The target is a response regulator receiver domain-containing protein from Undibacterium.

Target sequence: MINPLSENIYDSSPGNEASAQADTGLHILVVEDNQDLLEMLCEMLDLIGHHPMPAGSGERALELLQQRRYDVLLTDINLPKMSGIALGKQAVEDAPDMHIIFSSGHGAHIQTYVNFPCHVLTKPFELSQIQQILDGFK

Starting nanobody sequence: QWQLVESGGGLVQAGGSLRLSCTASGFTFSKYDVGWYRQTAGNEREWVAFILSGGFIEYADSVKGRFTISRDNAKNTVYLQMNSLKPEDTAVYYCAAGKILTELDAHWGQGTPVTVSS

All structures and binding outcomes here were computed rather than measured, and would need confirming by experiment.

## Design 1: Leu52Phe

The binder's Leu52, in CDR2, rested against target Ile85. In terms of binding the target, Leu52Phe presumably made the binder inferior to the starting design, which remained the reference (the best design so far). The variant had no reliable predicted placement, perhaps because the ring was too bulky for the space leucine filled.

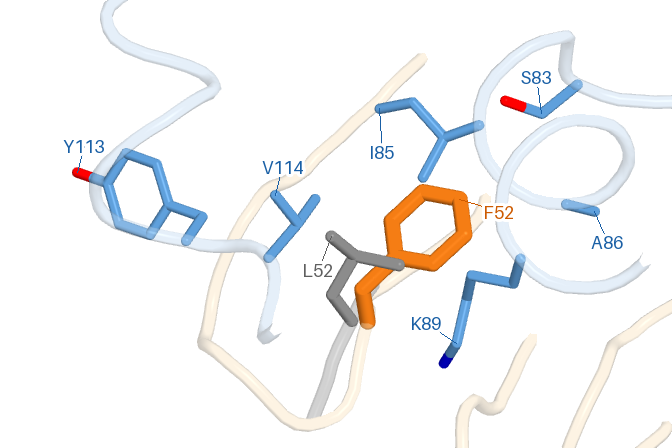
Leu52Phe, with the old side chain in gray, the new one in orange, and target residues including Ile85 and Tyr113 in blue. Each close-up shows one of several predicted models, with close polar atoms joined by dashes; the text goes by what most predictions agree on, which may be fewer bonds.

## Design 2: Gly54Thr + Phe56Tyr

In CDR2, Gly54 only grazed target Tyr113, while Phe56 lay against target Ile85, Ile110 and Tyr113. Honestly, the Gly54Thr + Phe56Tyr mutant looked like an improvement in predicted binding, and it became the reference.

Thr54 packed against target Tyr113 and hydrogen-bonded to its backbone, while Tyr56 kept the old ring's contacts and added target Ala108. Elsewhere, binder Trp47 gained a backbone-to-backbone hydrogen bond with target Pro80, binder Phe50 reached target Ile85, and binder Ile100 traded target Glu93 for Ala86. Fuller coverage of this largely hydrophobic patch probably helped, though neither replacement can be credited alone.

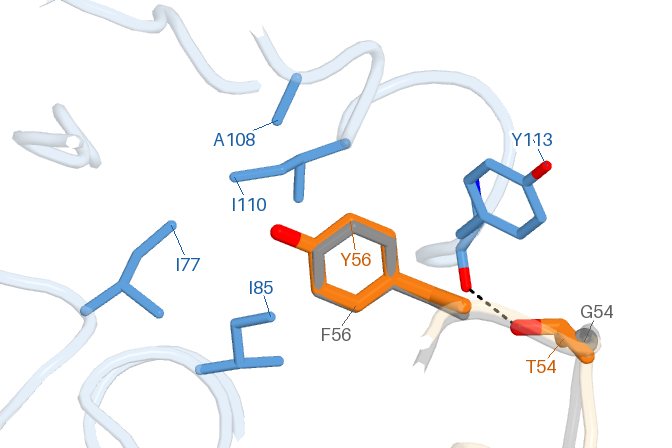
Gly54Thr + Phe56Tyr beside target Ile85, Ala108, Ile110 and Tyr113.

## Design 3: Thr54Asp + Ile100Val

Thr54 held target Tyr113, and Ile100 in CDR3 sat on the target's helical Ala86, Lys89 and Gln90. Here's my read on Thr54Asp + Ile100Val: probably a large loss in predicted affinity. No convincing complex emerged. Either a charge near the target backbone or a shorter hydrophobic side chain could have been responsible, and neither was kept.

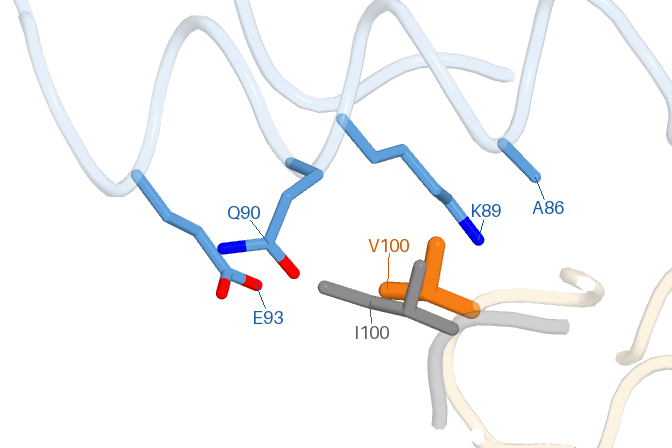
Ile100Val beside target Ala86, Lys89, Gln90 and Glu93.

## Design 4: Asp105Asn

Asp105, in CDR3, made only glancing contact with target Gln90. The computed verdict on the Asp105Asn variant was beneficial, so it became the reference. Asn105 touched Gln90 just as lightly, leaving the gain unexplained by contacts. A neutral amide may have suited the neighborhood of the target's acidic Glu93 better than a carboxylate did.

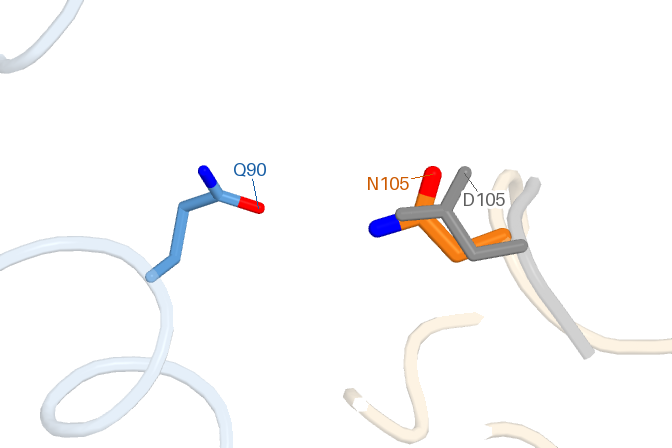
Asp105Asn beside target Gln90.

## Design 5: Ile100Ala

In this reference, binder Ile100 spanned target Ala86, Lys89, Gln90 and Glu93. Predicted affinity after Ile100Ala stood far below that of the reference. Ala100 reached only Lys89. Long polar side chains offer carbon-rich stems to pack against, and a methyl group was probably too short to cover them, so isoleucine stayed.

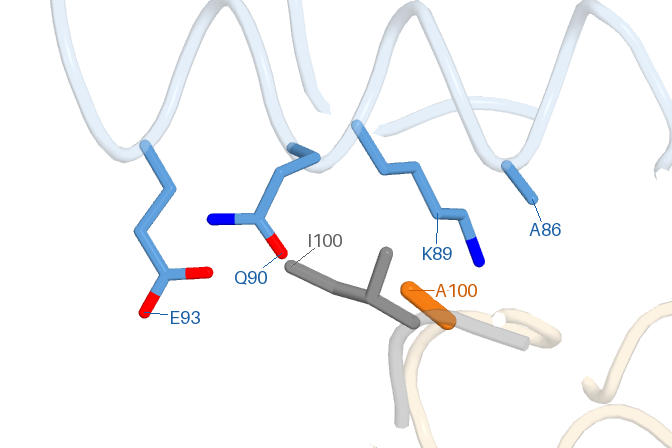
Ile100Ala facing target Ala86, Lys89, Gln90 and Glu93.

## Design 6: Leu52Tyr + Tyr56Phe

The binder's Leu52 and Tyr56 both contacted target Ile85, with Tyr56 also covering target Ala108, Ile110 and Tyr113. Leu52Tyr + Tyr56Phe yielded a binder expected to grip the target far less firmly than the reference, and the pair was dropped. Its binding mode was uncertain. Since Phe56 had packed well enough in the starting design, crowding at position 52 seemed the likelier cause.

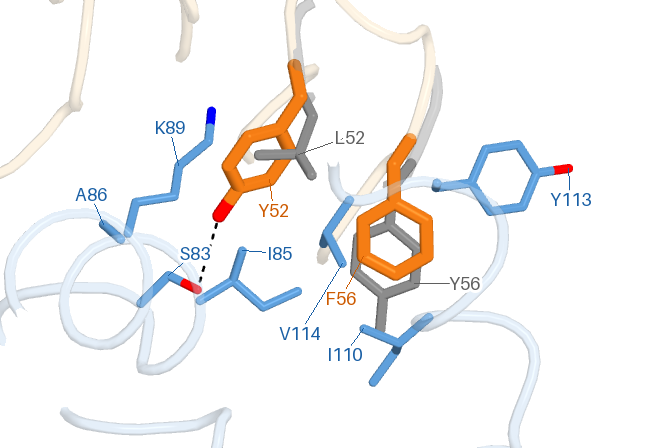
Leu52Tyr + Tyr56Phe near target Ile85, Ile110 and Tyr113.

## Design 7: Tyr59Glu + Ile100Val

Tyr59, in CDR2, brushed target Asn78, while binder Ile100 covered target Ala86, Lys89, Gln90 and Glu93. In terms of predicted binding, Tyr59Glu + Ile100Val made the binder far inferior to the reference, which was retained.

Glu59 hydrogen-bonded to target Asn78 through its own backbone, but Val100 no longer reached target Glu93, and binder Tyr56 lost target Ala108. Thinner packing may have outweighed the new bond. However, valine was never tested alone, and removing the ring at position 59 could also have mattered.

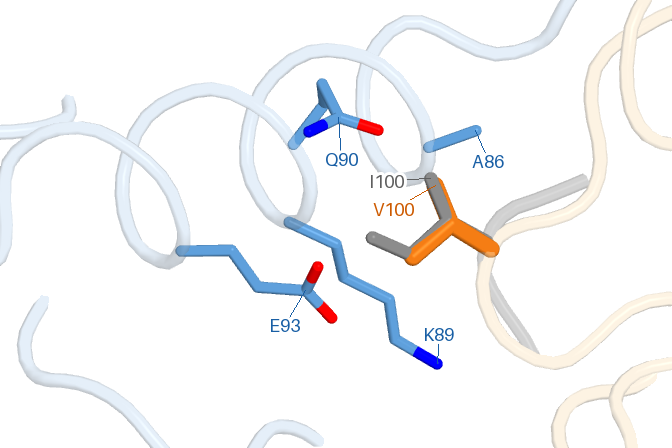
Ile100Val facing target Ala86, Lys89, Gln90 and Glu93.

## Design 8: Lys99Trp

Lys99, in CDR3, hardly met target Lys89. Honestly, the Lys99Trp mutant looked like a big step backward in the prediction, and it was set aside. Trp99 remained just as peripheral, but contacts vanished elsewhere: binder Trp47 lost its backbone bond to target Pro80, and binder Leu52 and Tyr56 lost target Ile85 and Ala108, respectively. The large indole may have altered CDR3 and shifted how the whole nanobody sat.

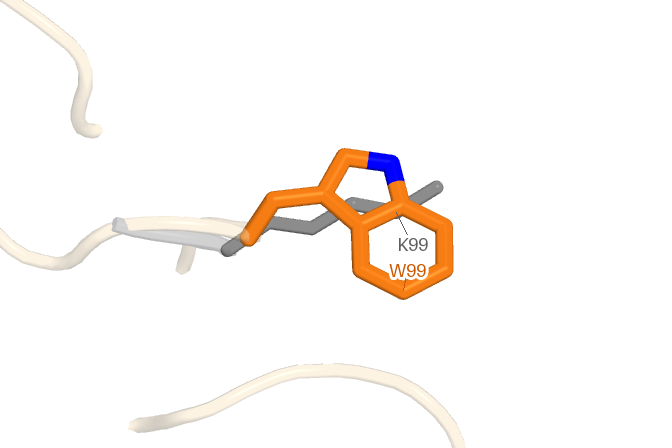
Lys99Trp, with no target residue near enough to be drawn.

## Design 9: Tyr56Arg

The binder's Tyr56 nestled among target Ile85, Ala108, Ile110 and Tyr113. My read on Tyr56Arg was a probable steep loss in computed affinity, so tyrosine stayed. The variant could not be placed with confidence. A flexible, charged side chain was likely a poor substitute for a ring on this nonpolar surface.

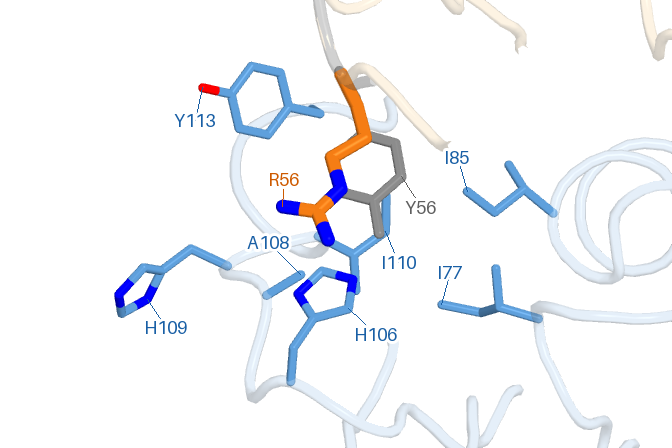
Tyr56Arg laid onto the earlier design's pose, near target Ile85, Ala108, Ile110 and Tyr113.

## Design 10: Thr102Tyr

Thr102, in CDR3, leaned on target Leu62 and Met82. The computed verdict on the Thr102Tyr variant was strongly detrimental, and it went no further. No dependable bound arrangement was found. Although leucine and methionine often welcome aromatic neighbors, this spot may have had room only for a compact side chain.

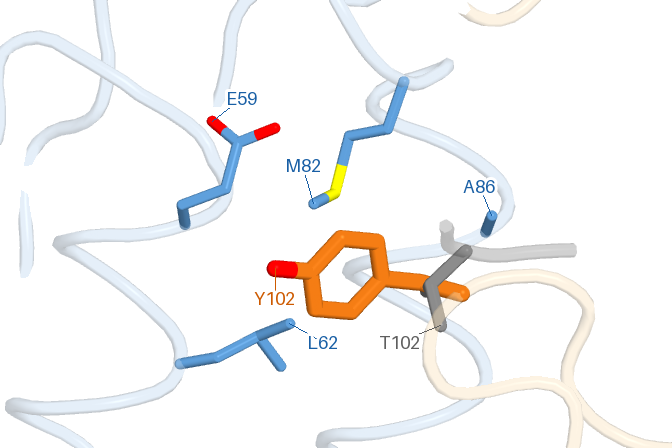
Thr102Tyr near target Leu62, Met82 and Ala86.

## Design 11: Leu52Phe + Tyr56Pro

Binder Leu52 touched target Ile85, which binder Tyr56 covered along with target Ala108, Ile110 and Tyr113. Modelled affinity after Leu52Phe + Tyr56Pro stood far below that of the reference, so both were discarded. The complex was poorly defined. Leu52Phe had already been unfavorable alone, and proline may have added to the cost by removing a ring and constraining the CDR2 backbone.

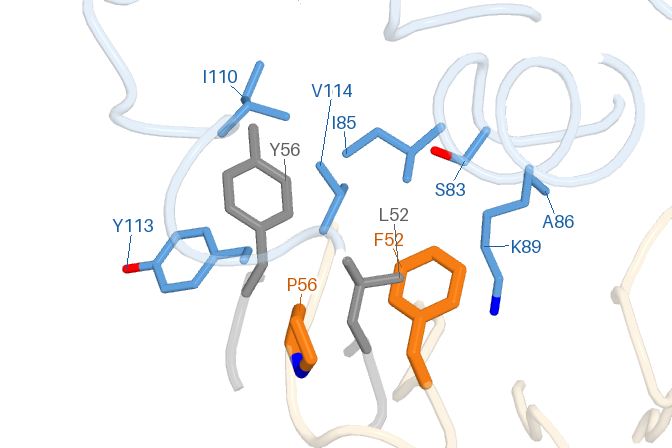
Leu52Phe + Tyr56Pro near target Ile85, Ile110 and Tyr113.

## Design 12: Tyr56Thr

The ring of binder Tyr56 bridged from target Ile85 to Ala108, Ile110 and Tyr113. Tyr56Thr yielded a binder predicted to hold the target much less firmly than the reference, and it was not kept. It found no clear seat on the target. Threonine retained a hydroxyl but lacked the ring's reach, which, together with the arginine result, suggested that a broad aromatic surface mattered here.

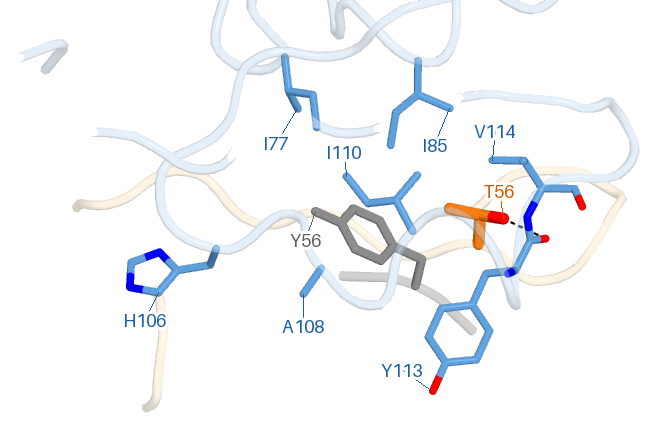
Tyr56Thr near target Ile85, Ala108, Ile110 and Tyr113.

## Design 13: Leu52Tyr

This replacement changed only binder Leu52, the neighbor of target Ile85. In terms of modelled binding, Leu52Tyr made the binder far inferior to the reference, so leucine remained. No trustworthy complex was predicted even with Tyr56 intact. Every aromatic tried at position 52 had now fared poorly, consistent with limited room there.

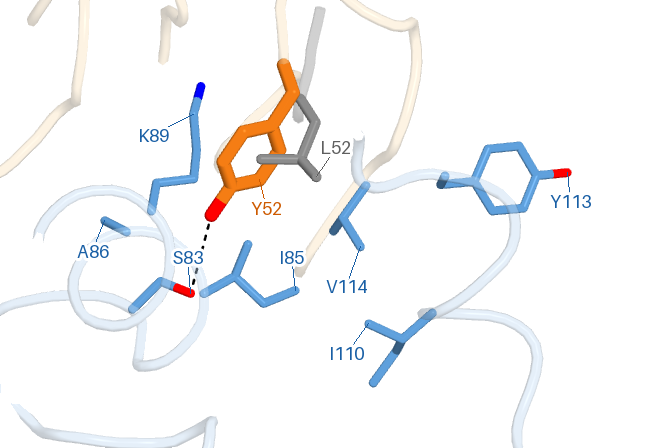
Leu52Tyr near target Ile85, Ala86, Lys89 and Tyr113.

## Design 14: Phe29Ile

Phe29, in CDR1, had no persistent contact with the target. Honestly, the Phe29Ile mutant looked like an improvement in computed binding, and it became the reference. Ile29 did not engage the target either, while binder Tyr56 lost target Ala108 and binder Thr102 lost target Met82, so the contacts did not explain the gain. Position 29 often points into a nanobody's core, making a subtle change in loop support one possibility.

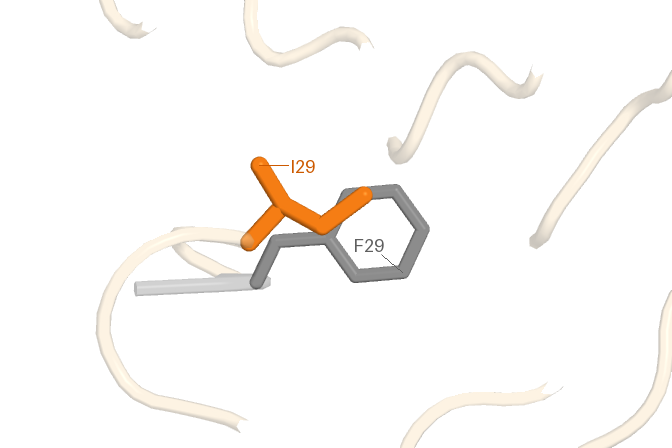
Phe29Ile, with no target residue close enough to be shown.

## Design 15: Glu58Trp + Ile100Asp

Glu58, in CDR2, lay against target Ile77, and binder Ile100 against target Ala86, Lys89 and Gln90. Here's my read on Glu58Trp + Ile100Asp: probably a major loss in predicted affinity, leaving the reference unchanged. The binding geometry was unresolved. Aspartate may have sacrificed packing and brought negative charge near target Glu93, while tryptophan may have been too large, but their effects could not be separated.

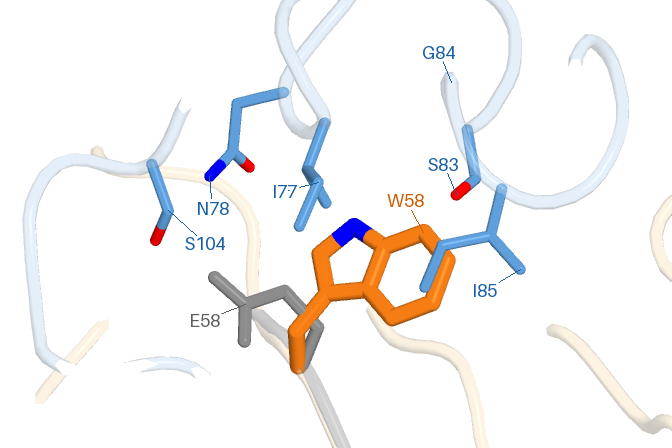
Glu58Trp laid onto the earlier design's pose, near target Ile77, Asn78 and Ser83.

## Design 16: Leu101Phe

Leu101, in CDR3, only skimmed target Ala86. The predicted verdict on the Leu101Phe variant was severely detrimental, and leucine was retained. There was no reliable complex from which to read new contacts. A rigid ring might have disturbed the flanking binder residues Ile100 and Thr102, both of which packed against the target.

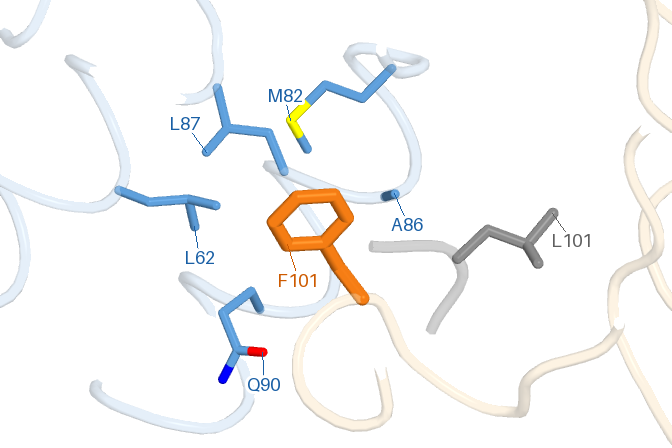
Leu101Phe laid onto the earlier design's pose, near target Leu62, Met82, Ala86 and Gln90.

## Design 17: Thr54Asp

Binder Thr54 packed against target Tyr113 and hydrogen-bonded to its backbone. Expected affinity after Thr54Asp stood far below that of the reference, so threonine stayed. The variant had no well-defined placement, showing that this replacement could hurt without Ile100Val. Aspartate lacks threonine's methyl group and hydroxyl donor, and its charge was probably costly to bury.

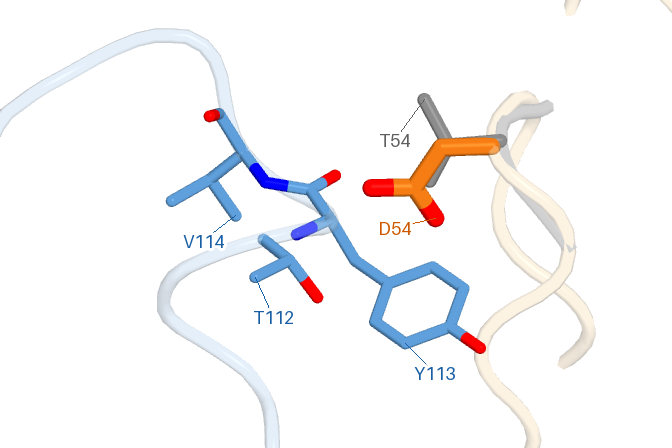
Thr54Asp laid onto the earlier design's pose, near target Thr112, Tyr113 and Val114.

## The best design and what the predictions favored

The best design carried Phe29Ile + Gly54Thr + Phe56Tyr + Asp105Asn. It had a confidently modelled interface and was predicted to bind far better than the start.

Final sequence: QWQLVESGGGLVQAGGSLRLSCTASGFTISKYDVGWYRQTAGNEREWVAFILSTGYIEYADSVKGRFTISRDNAKNTVYLQMNSLKPEDTAVYYCAAGKILTELNAHWGQGTPVTVSS

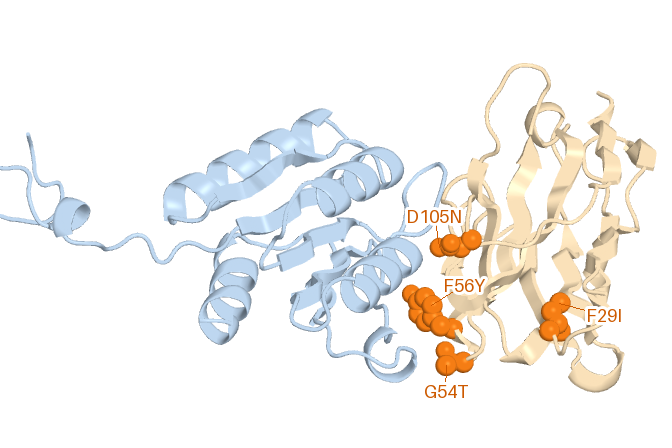
The final complex, with the target in pale blue, the binder in pale orange, and side chains that differ from the start as orange spheres.

The predictions favored a CDR2 closely fitted to target Ile85, Ile110 and Tyr113. On the binder, that meant leucine at 52, a small neutral hydrogen-bonding residue such as threonine at 54, and an aromatic ring at 56. In CDR3, they favored Ile100 across target Ala86, Lys89 and Gln90, compact Thr102 against target Leu62, and neutral Asn105, which hydrogen-bonded to target Gln90 in the final model. Away from the interface, isoleucine was preferred to phenylalanine at binder position 29.

Other binder residues supported the interface but were never varied alone. Asp33 and Glu44 formed salt bridges with target Lys89 and Lys81, respectively. Trp47 lay against target Asn78 and Lys81 and made a backbone bond with Pro80, Phe50 covered target Ser83 and Ile85, and Glu58 met target Ile77.

The predictions argued against aromatic bulk at binder positions 52, 99, 101 and 102, negative charge at 54, loss of the ring at 56, and shortening of Ile100. Even positions with little target contact, such as 99 and 101, did not offer free space for a larger side chain.